Antibody Fv variants against Mycoplasma ribosomal protein uL18

The target is the large ribosomal subunit protein uL18 from Mycoplasma: MTSKRELLKRRHKRILKSVKRGNEHIRLRITKTNSHVYAQALDDAQQKTIASSSSLSLKLANGNKENCILLAKDLSKRLKALNIDRLVLDRGGHKYHGRIAVIADILREEGIKI

The starting Fv, numbered sequentially along each chain, is: VH: QVQLQESGPGLVKPSETLSLTCTVSGFSPSSYAVHWVRQAPGKGLEWLGVILYSRNTFYNTPFTSRLTISVDTSKNQFSLKLSSVTAADTAVYYCARANRGALDHWGQGTLVTVSS VL: EIVLTQSPDFQSVTPKEKVTITCRASQSVDTNLHWYQQKPDQSPKLLIKHATTLQSGIPSRFSGSGSGTDFTLTINSLEAEDAATYYCQQAFMLPRTFGQGTKLEIK

Co-folded model of the target and the binder:
């Protein structure tokens, strides 16, 4: 049985978490190499990667558009396990097309807001 | 209420282009992927392709040179064009909305016959 | 390409009996496996999504199980209206693929 003090602590934690979400964004960063594609969810407030996936970690032959579908589905699964449903695309000068757009499309299809 | 409805000519001559429209309502065509699936008479379901949120398209391997899928979001319409058709392309053609990969709403289908 | 093999191809069943249809994938699709029902002259209808989740509006006599490569659709007490062809479909990778179908008839 959860004590009244424990319930109040849980409520307070939810309020603080909601405020942090309003002031902190989890960024989606896509990195491409000659052979592979990597996707990271970054929490700038904690200065760490909180979830990631890649064509390399999935043991795929390359990072083509079809394989980007698989890595996006893997990343979405990891994000959902953390109760993260929103990302901000890291667009430091990069164009939104090609493999980056495919990853974003699949994440949106899986219910992640970008 | 989500609805999809296929339309187009029921008869197409061999070597010509099959052209179909899928008119949608009850959801934004910019928010969902739409798939095309066909079924030859008496046969199973065959996946043709998909158009995603950003208008990226993916086609099943046998169709990559003949198939074009597009969307006009202002008209709530998806389009399918299949060039150089033969009798083997005779089928009922469906459009369907995807939700997390599951095709949760289908059009009623439209029969296209390829015949001289 | 991921090949989905359904079993059986055809089954004649008595009402009220339990019916089991299997779908085997040529490689793991995790839980990205969906089941559809198609009655004669009708469009397919989504029954089970993500291997186990019953679609809204579908009777509870339908259930799905499995993950990876082996999946099962179960009809716990067959009704006459369940006479149809059933398809599994993987949404793990492109191209999407369907099983060859399982036709159920009522004895």
């Amino acid at each position: 049985m959860t004590s009244k003090r424990e319930l109040l602590k849980r409520r307070h934690k939810r309020i603080l978490k909601s405020v942090k979400r309003g002031n902190e964004h989890i960024r989606l960063r896509i990195t491409k190499t000659n052979s592979h594609v990597y996707a990271q969810a970054l929490d700038d407030a904690q200065q760490k990667t909180i979830a990631s996936s890649s064509s390399l970690s999935l043991k795929l032959a390359n990072g083509n558009k079809e394989n980007c579908i698989l890595l996006a589905k893997d990343l979405s699964k990891r994000l959902k396990a953390l109760n993260i449903d929103r990302l901000v695309l890291d667009r430091g000068g990069h164009k939104y097309h090609g493999r980056i757009a495919v990853i974003a499309d699949i994440l949106r299809e899986e219910g992640i807001k970008i | 209420q989500v609805q999809l409805q296929e339309s187009g000519p029921g008869l197409v001559k061999p070597s010509e282009t099959l052209s179909l429209t899928c008119t949608v309502s009850g959801f934004s065509p910019s928010s969902y992927a739409v798939h095309w699936v066909r079924q030859a008479p008496g046969k199973g379901l065959e996946w043709l392709g998909v158009i995603l949120y950003s208008r990226n398209t993916f086609y099943n391997t046998p169709f990559t040179s003949r198939l074009t899928i597009s969307v006009d979001t202002s008209k709530n319409q998806f389009s399918l064009k299949l060039s150089s058709v033969t009798a083997a392309d005779t089928a009922v053609y469906y459009c369907a909305r995807a939700n997390r990969g599951a095709l949760d709403h289908w059009g009623q289908g439209t029969l296209v016959t390829v015949s001289s | 390409e991921i090949v989905l093999t359904q079993s059986p191809d055809f089954q004649s069943v008595t009402p009220k009996e339990k019916v089991t249809i299997t779908c085997r994938a040529s490689q793991s699709v995790d839980t990205n496996l969906h089941w559809y029902q198609q009655k004669p002259d009708q469009s397919p209808k989504l029954l089970i999504k993500h291997a186990t989740t019953l679609q809204s509006g579908i009777p509870s006599r339908f259930s799905g199980s499995g993950s990876g490569t082996d999946f099962t659709l179960t009809i716990n007490s067959l009704e006459a209206e369940d006479a149809a062809t059933y398809y599994c479909q993987q949404a793990f990778m492109l191209p999407r693929t369907f099983g060859q179908g399982t036709k159920l008839e009522i004895k």

All structures and outcomes here are computed predictions, and none has been measured in an experiment.

1. Heavy A98R puts a long, positively charged side chain in CDR-H3, where the alanine only grazes target E109. Predicted affinity falls sharply, and the starting design is kept. The mutant cannot be placed reliably on the target, so its contacts offer no explanation. Arginine near a glutamate looks attractive by charge, but this position may lack room for it.

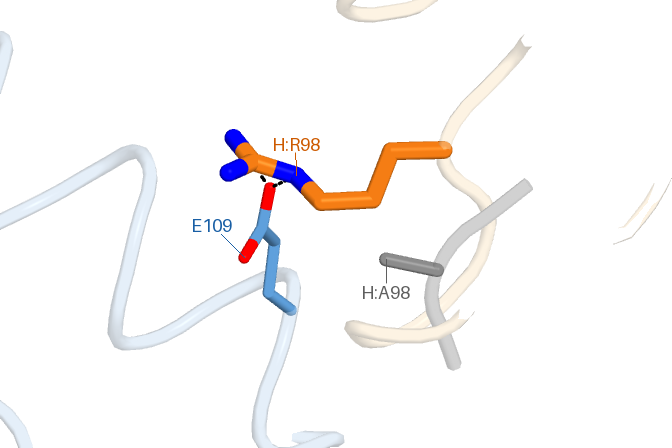
Heavy A98R is shown beside target E109, with the old side chain in gray, the new one in orange and the target in blue. These views use one predicted model apiece and draw its polar contacts as dashes; the text follows the consensus of the predictions, so the two can differ.

2. Light N32Y replaces a CDR-L1 asparagine that makes only faint contact with target K73. The mutant is a far better predicted binder and becomes the best design so far. The tyrosine lies against target K73 and E110, both in helices, and hydrogen bonds to E110. The backbone of light F92 also gains a hydrogen bond to target K73, while that of heavy G101 loses one to target E109. The ring probably fills space that asparagine leaves open, and it may hold the lysine where CDR-L3 can reach it.

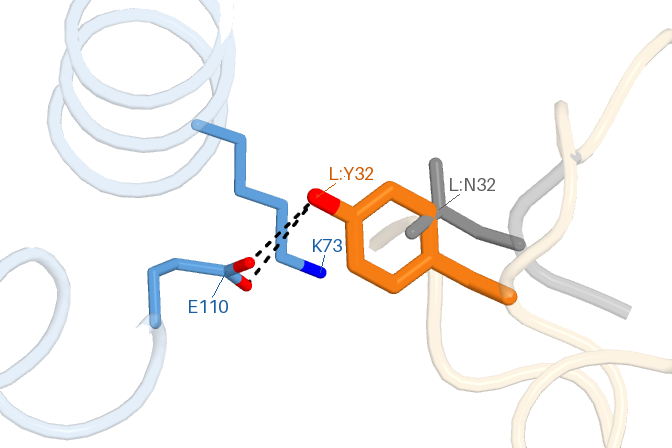
Light N32Y is shown with target K73 and E110.

3. Heavy N56K changes a CDR-H2 asparagine that hydrogen bonds to target K65 and rests against target V102. The mutation is expected to hurt badly and is dropped. The Fv is modelled in a different pose, with the new lysine hydrogen bonding to the backbone of G111 in a target loop. A likely cause is that a positive charge beside target K65 turns a favorable contact into a repulsive one.

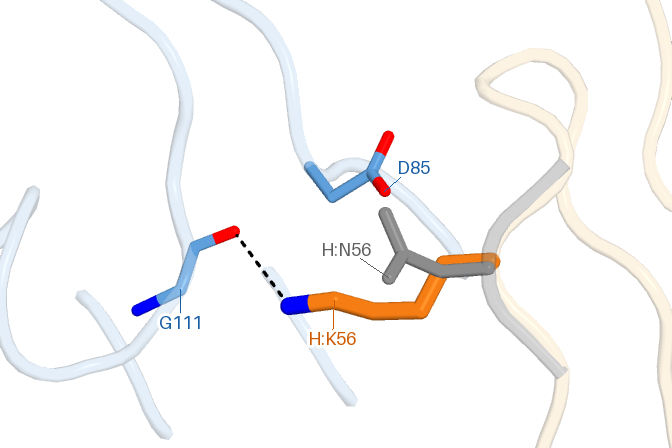
Heavy N56K is shown with target D85 and G111, with the old binder superimposed on the new pose.

4. Light Y32E puts an acid in place of the tyrosine that lies against target K73 and E110 and hydrogen bonds to the latter. Predicted affinity falls steeply, so the tyrosine stays. No trustworthy pose emerges for this mutant. Glutamate could in principle pair with the lysine, but it gives up the ring and may be repelled by target E110.

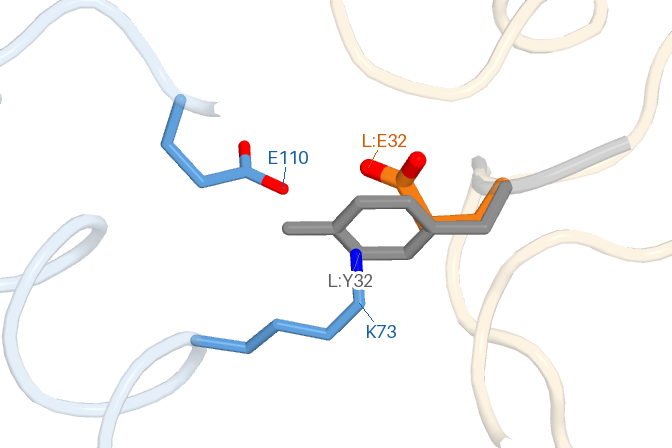
Light Y32E is shown with target K73 and E110.

5. Light F92L alters a CDR-L3 residue that contacts target L70 and hydrogen bonds through its backbone to target K73. The result is a much poorer predicted binder, and phenylalanine is retained. The pose shifts, and the leucine finds no consistent contact with the target. Hydrophobic character alone seems insufficient here. The larger, flat ring may be needed to seat the loop and position its backbone.

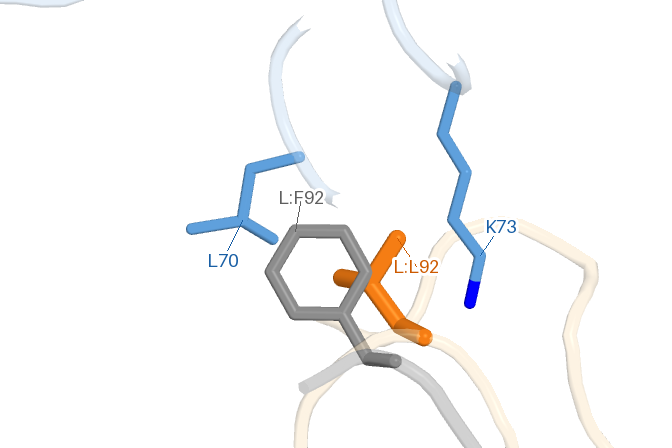
Light F92L is shown with target L70 and K73.

6. Light Y32Q offers a neutral amide where the tyrosine meets target K73 and E110. This is expected to hurt greatly, and the best design so far is unchanged. Glutamine hydrogen bonds to both target residues, and heavy R100 gains contact with target E109. However, the ring's packing is gone, as is the bond from the light F92 backbone to target K73. The comparison suggests that hydrogen bonds from a flexible side chain cannot replace a broad surface against these long, charged residues.

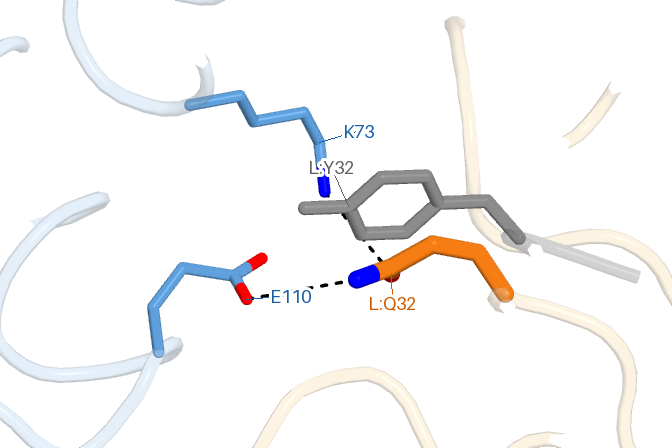
Light Y32Q is shown with target K73 and E110.

7. Heavy G101F adds an aromatic ring to CDR-H3 at a glycine that now only brushes target E109. Predicted affinity rises, and the mutation is carried forward with light N32Y. The phenylalanine nestles among target K73, I106, E109 and E110, and its backbone hydrogen bonds to E109. It probably fills a vacant hollow, covering the isoleucine and the hydrocarbon stems of the charged residues. Even a highly charged patch can offer nonpolar surface in this way.

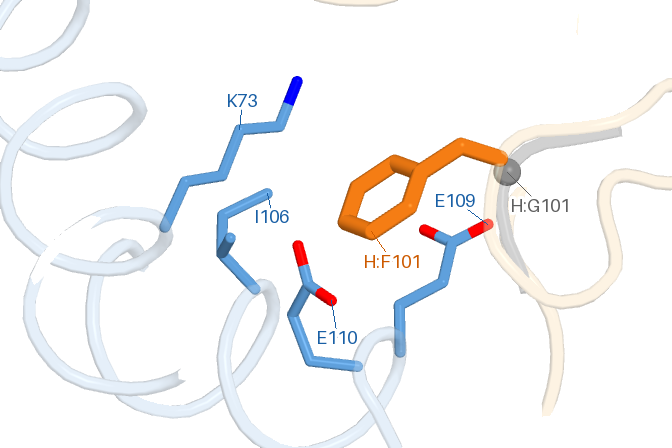
Heavy G101F is shown with target K73, I106, E109 and E110.

8. Light Y32H substitutes a smaller, more polar ring for the tyrosine that spans target K73 and E110. Against the best design so far, this mutant is a far poorer predicted binder and is set aside. Histidine scarcely reaches either residue, and the light F92 backbone again loses its hydrogen bond to target K73. Together with the asparagine, glutamate and glutamine variants, this suggests that the site favors tyrosine's combination of reach, ring surface and hydroxyl group.

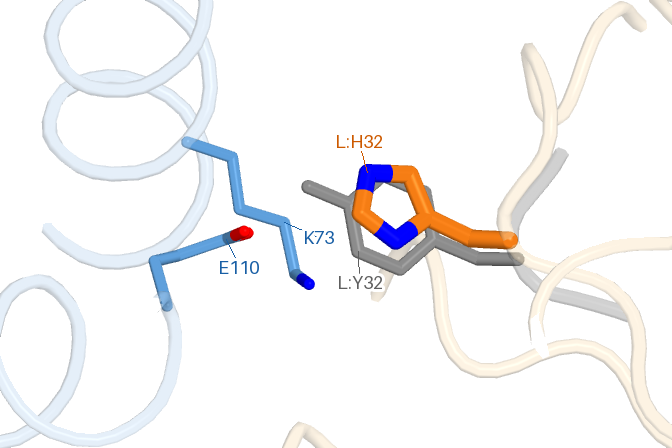
Light Y32H is shown with target K73 and E110.

9. Heavy Y53H makes the same exchange in CDR-H2, where the tyrosine lies along target D105, R108 and E109. Predicted affinity is essentially unchanged, and the mutation is not adopted. Histidine keeps only the contact with target D105. The tyrosine's contacts with target R108 and E109 therefore appear to add little net benefit.

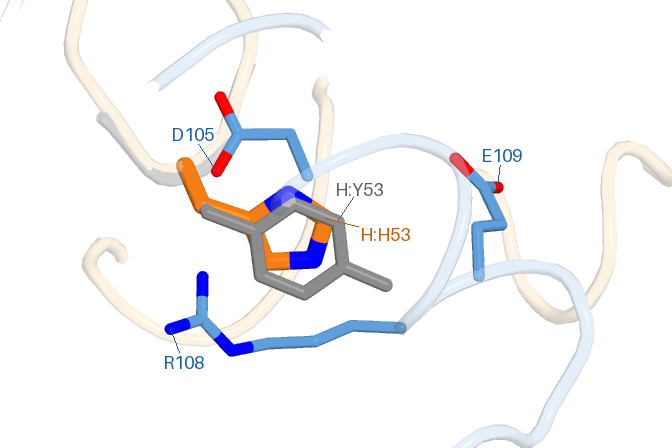
Heavy Y53H is shown with target D105, R108 and E109.

10. Heavy L52Y enlarges a CDR-H2 leucine that sits against target D105. The mutation is expected neither to help nor to hurt, so leucine remains. Tyrosine preserves that contact and extends to target I106. The position seems to have room for a ring, though the added contact brings no evident gain.

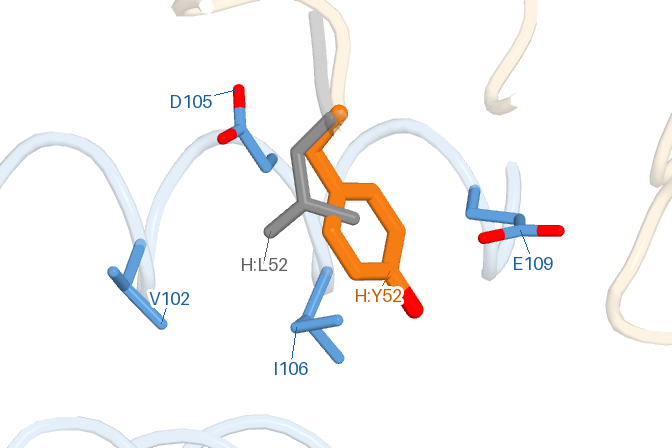
Heavy L52Y is shown with target V102, D105, I106 and E109.

11. Light A91Y introduces a large side chain at a CDR-L3 alanine whose backbone hydrogen bonds to target K73. Predicted affinity falls, and alanine is kept. The backbone bond survives, but light Y32 no longer rests against target E110. The added ring may crowd its neighbors and disturb that contact while supplying no new one of its own.

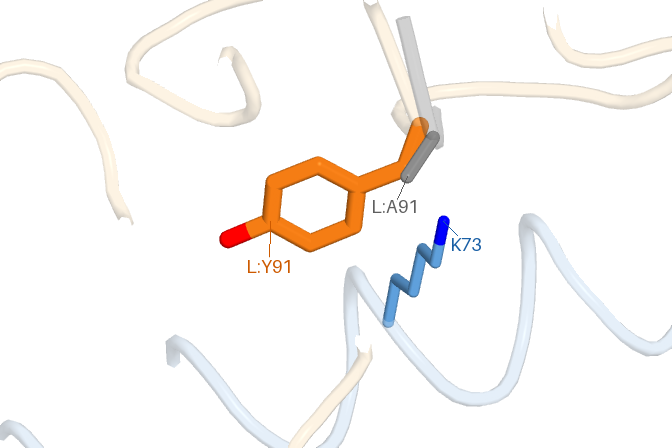
Light A91Y is shown with target K73.

12. Light D30E lengthens a CDR-L1 aspartate that forms a salt bridge with target K77. The mutant is about as good a predicted binder as the best design so far, which keeps its aspartate. Glutamate forms the same salt bridge. The charge is conserved, and the flexible lysine can presumably adjust to the extra length.

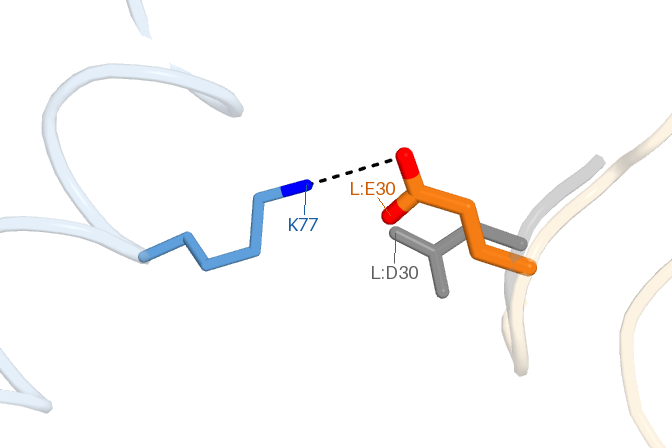
Light D30E is shown with target K77.

13. Heavy Y53P places proline in CDR-H2, removing the tyrosine that contacts target D105, R108 and E109. The mutation is expected to help, and this mutant becomes the best design so far. Proline touches only target D105, just as histidine does at this position without any gain, so the contacts do not explain the result. One possibility is that proline's restricted backbone steadies the loop in a shape that suits the target.

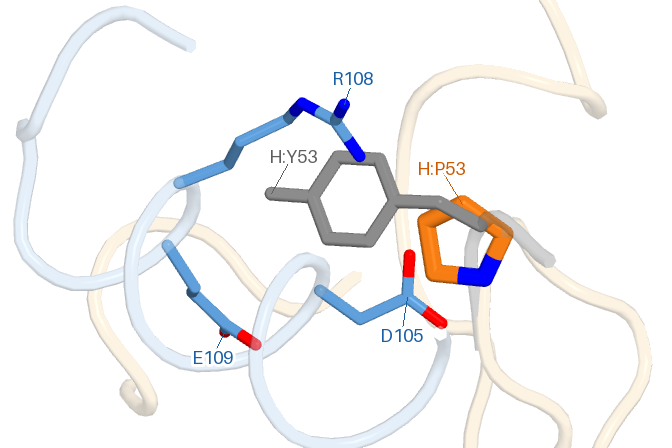
Heavy Y53P is shown with target D105, R108 and E109.

14. Heavy F58S puts a small polar residue in place of the CDR-H2 ring that covers target K65, E66, I69 and V102. This gives a poorer predicted binder, and the phenylalanine stays. Serine hydrogen bonds to target E66, while heavy N56 settles against target K65 and light L94 against target E66. These adjustments apparently fail to make up for the lost cover over the helical surface, which includes the hydrophobic target residues I69 and V102.

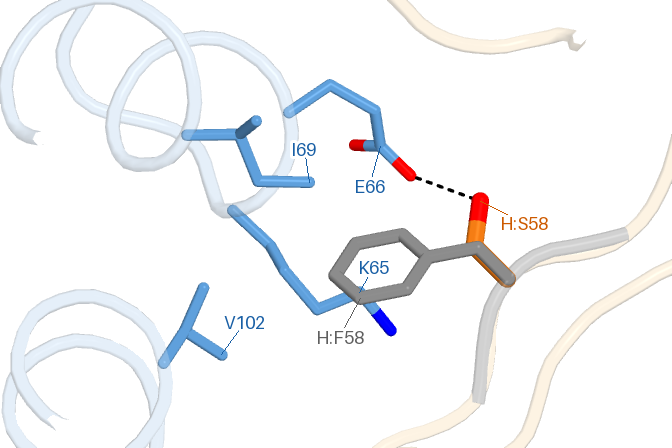
Heavy F58S is shown with target K65, E66, I69 and V102.

15. Heavy F101N swaps in a small amide for the CDR-H3 ring lodged among target K73, I106, E109 and E110. Predicted affinity falls, and the mutation is not kept. Asparagine still touches target E109 and retains the backbone hydrogen bond to it, but the other contacts disappear. This supports the view that phenylalanine's advantage comes largely from its side chain.

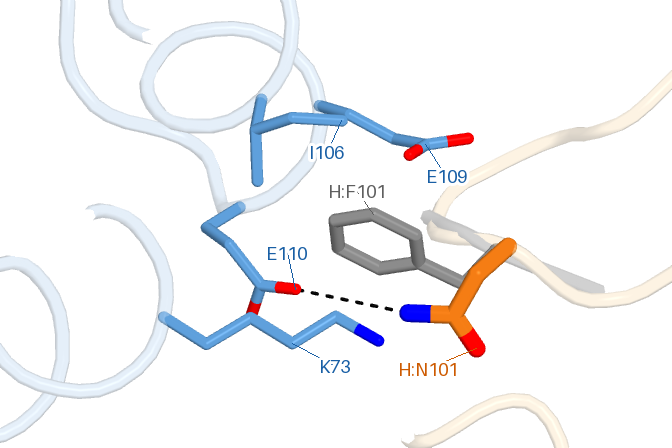
Heavy F101N is shown with target K73, I106, E109 and E110.

The best design overall is mutant 13, which combines heavy Y53P/G101F with light N32Y. It is a far better predicted binder than the starting Fv, and its interface is modelled with confidence.

Its sequence is: VH: QVQLQESGPGLVKPSETLSLTCTVSGFSPSSYAVHWVRQAPGKGLEWLGVILPSRNTFYNTPFTSRLTISVDTSKNQFSLKLSSVTAADTAVYYCARANRFALDHWGQGTLVTVSS VL: EIVLTQSPDFQSVTPKEKVTITCRASQSVDTYLHWYQQKPDQSPKLLIKHATTLQSGIPSRFSGSGSGTDFTLTINSLEAEDAATYYCQQAFMLPRTFGQGTKLEIK

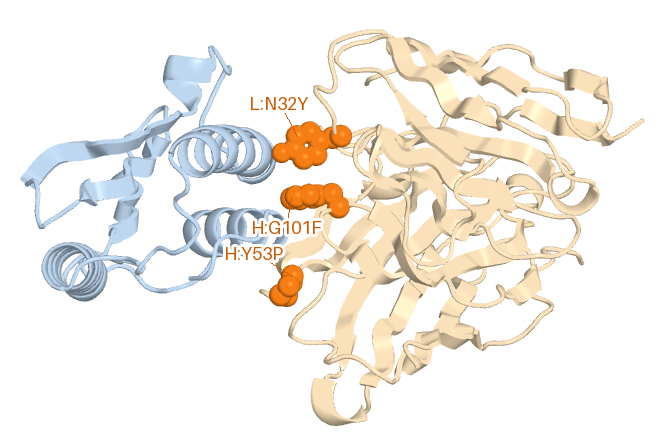
The whole final complex is shown with the target in pale blue, the binder in pale orange and the side chains that differ from the start as orange spheres.

Against this charged, mostly helical site, the predictions favor well-placed aromatic rings. Tyrosine at light 32 and phenylalanine at heavy 101 share the patch around target K73 and E110, with the latter also reaching target I106. Phenylalanine at light 92 meets target L70, and phenylalanine at heavy 58 covers target I69 and V102. Every alternative tried at these positions gives lower predicted affinity, even when it forms new hydrogen bonds.

Around the rings, the favored design hydrogen bonds to target K73 through the backbones of light A91 and F92, to target E109 through the backbone of heavy F101, and to target K65 through the neutral amide of heavy N56. Heavy S54 and R100 and light M93 and L94 also contact the target, but no mutant tests their importance. Proline is preferred at heavy 53, possibly for loop shape. There is latitude at heavy 52, which takes leucine or tyrosine, and at light 30, which takes either acid.

The predictions argue against trading the key rings for smaller or more polar side chains, and against a lysine at heavy 56, next to target K65. They also favor keeping alanine at heavy 98 and light 91, where the bulky replacements tried are expected to hurt.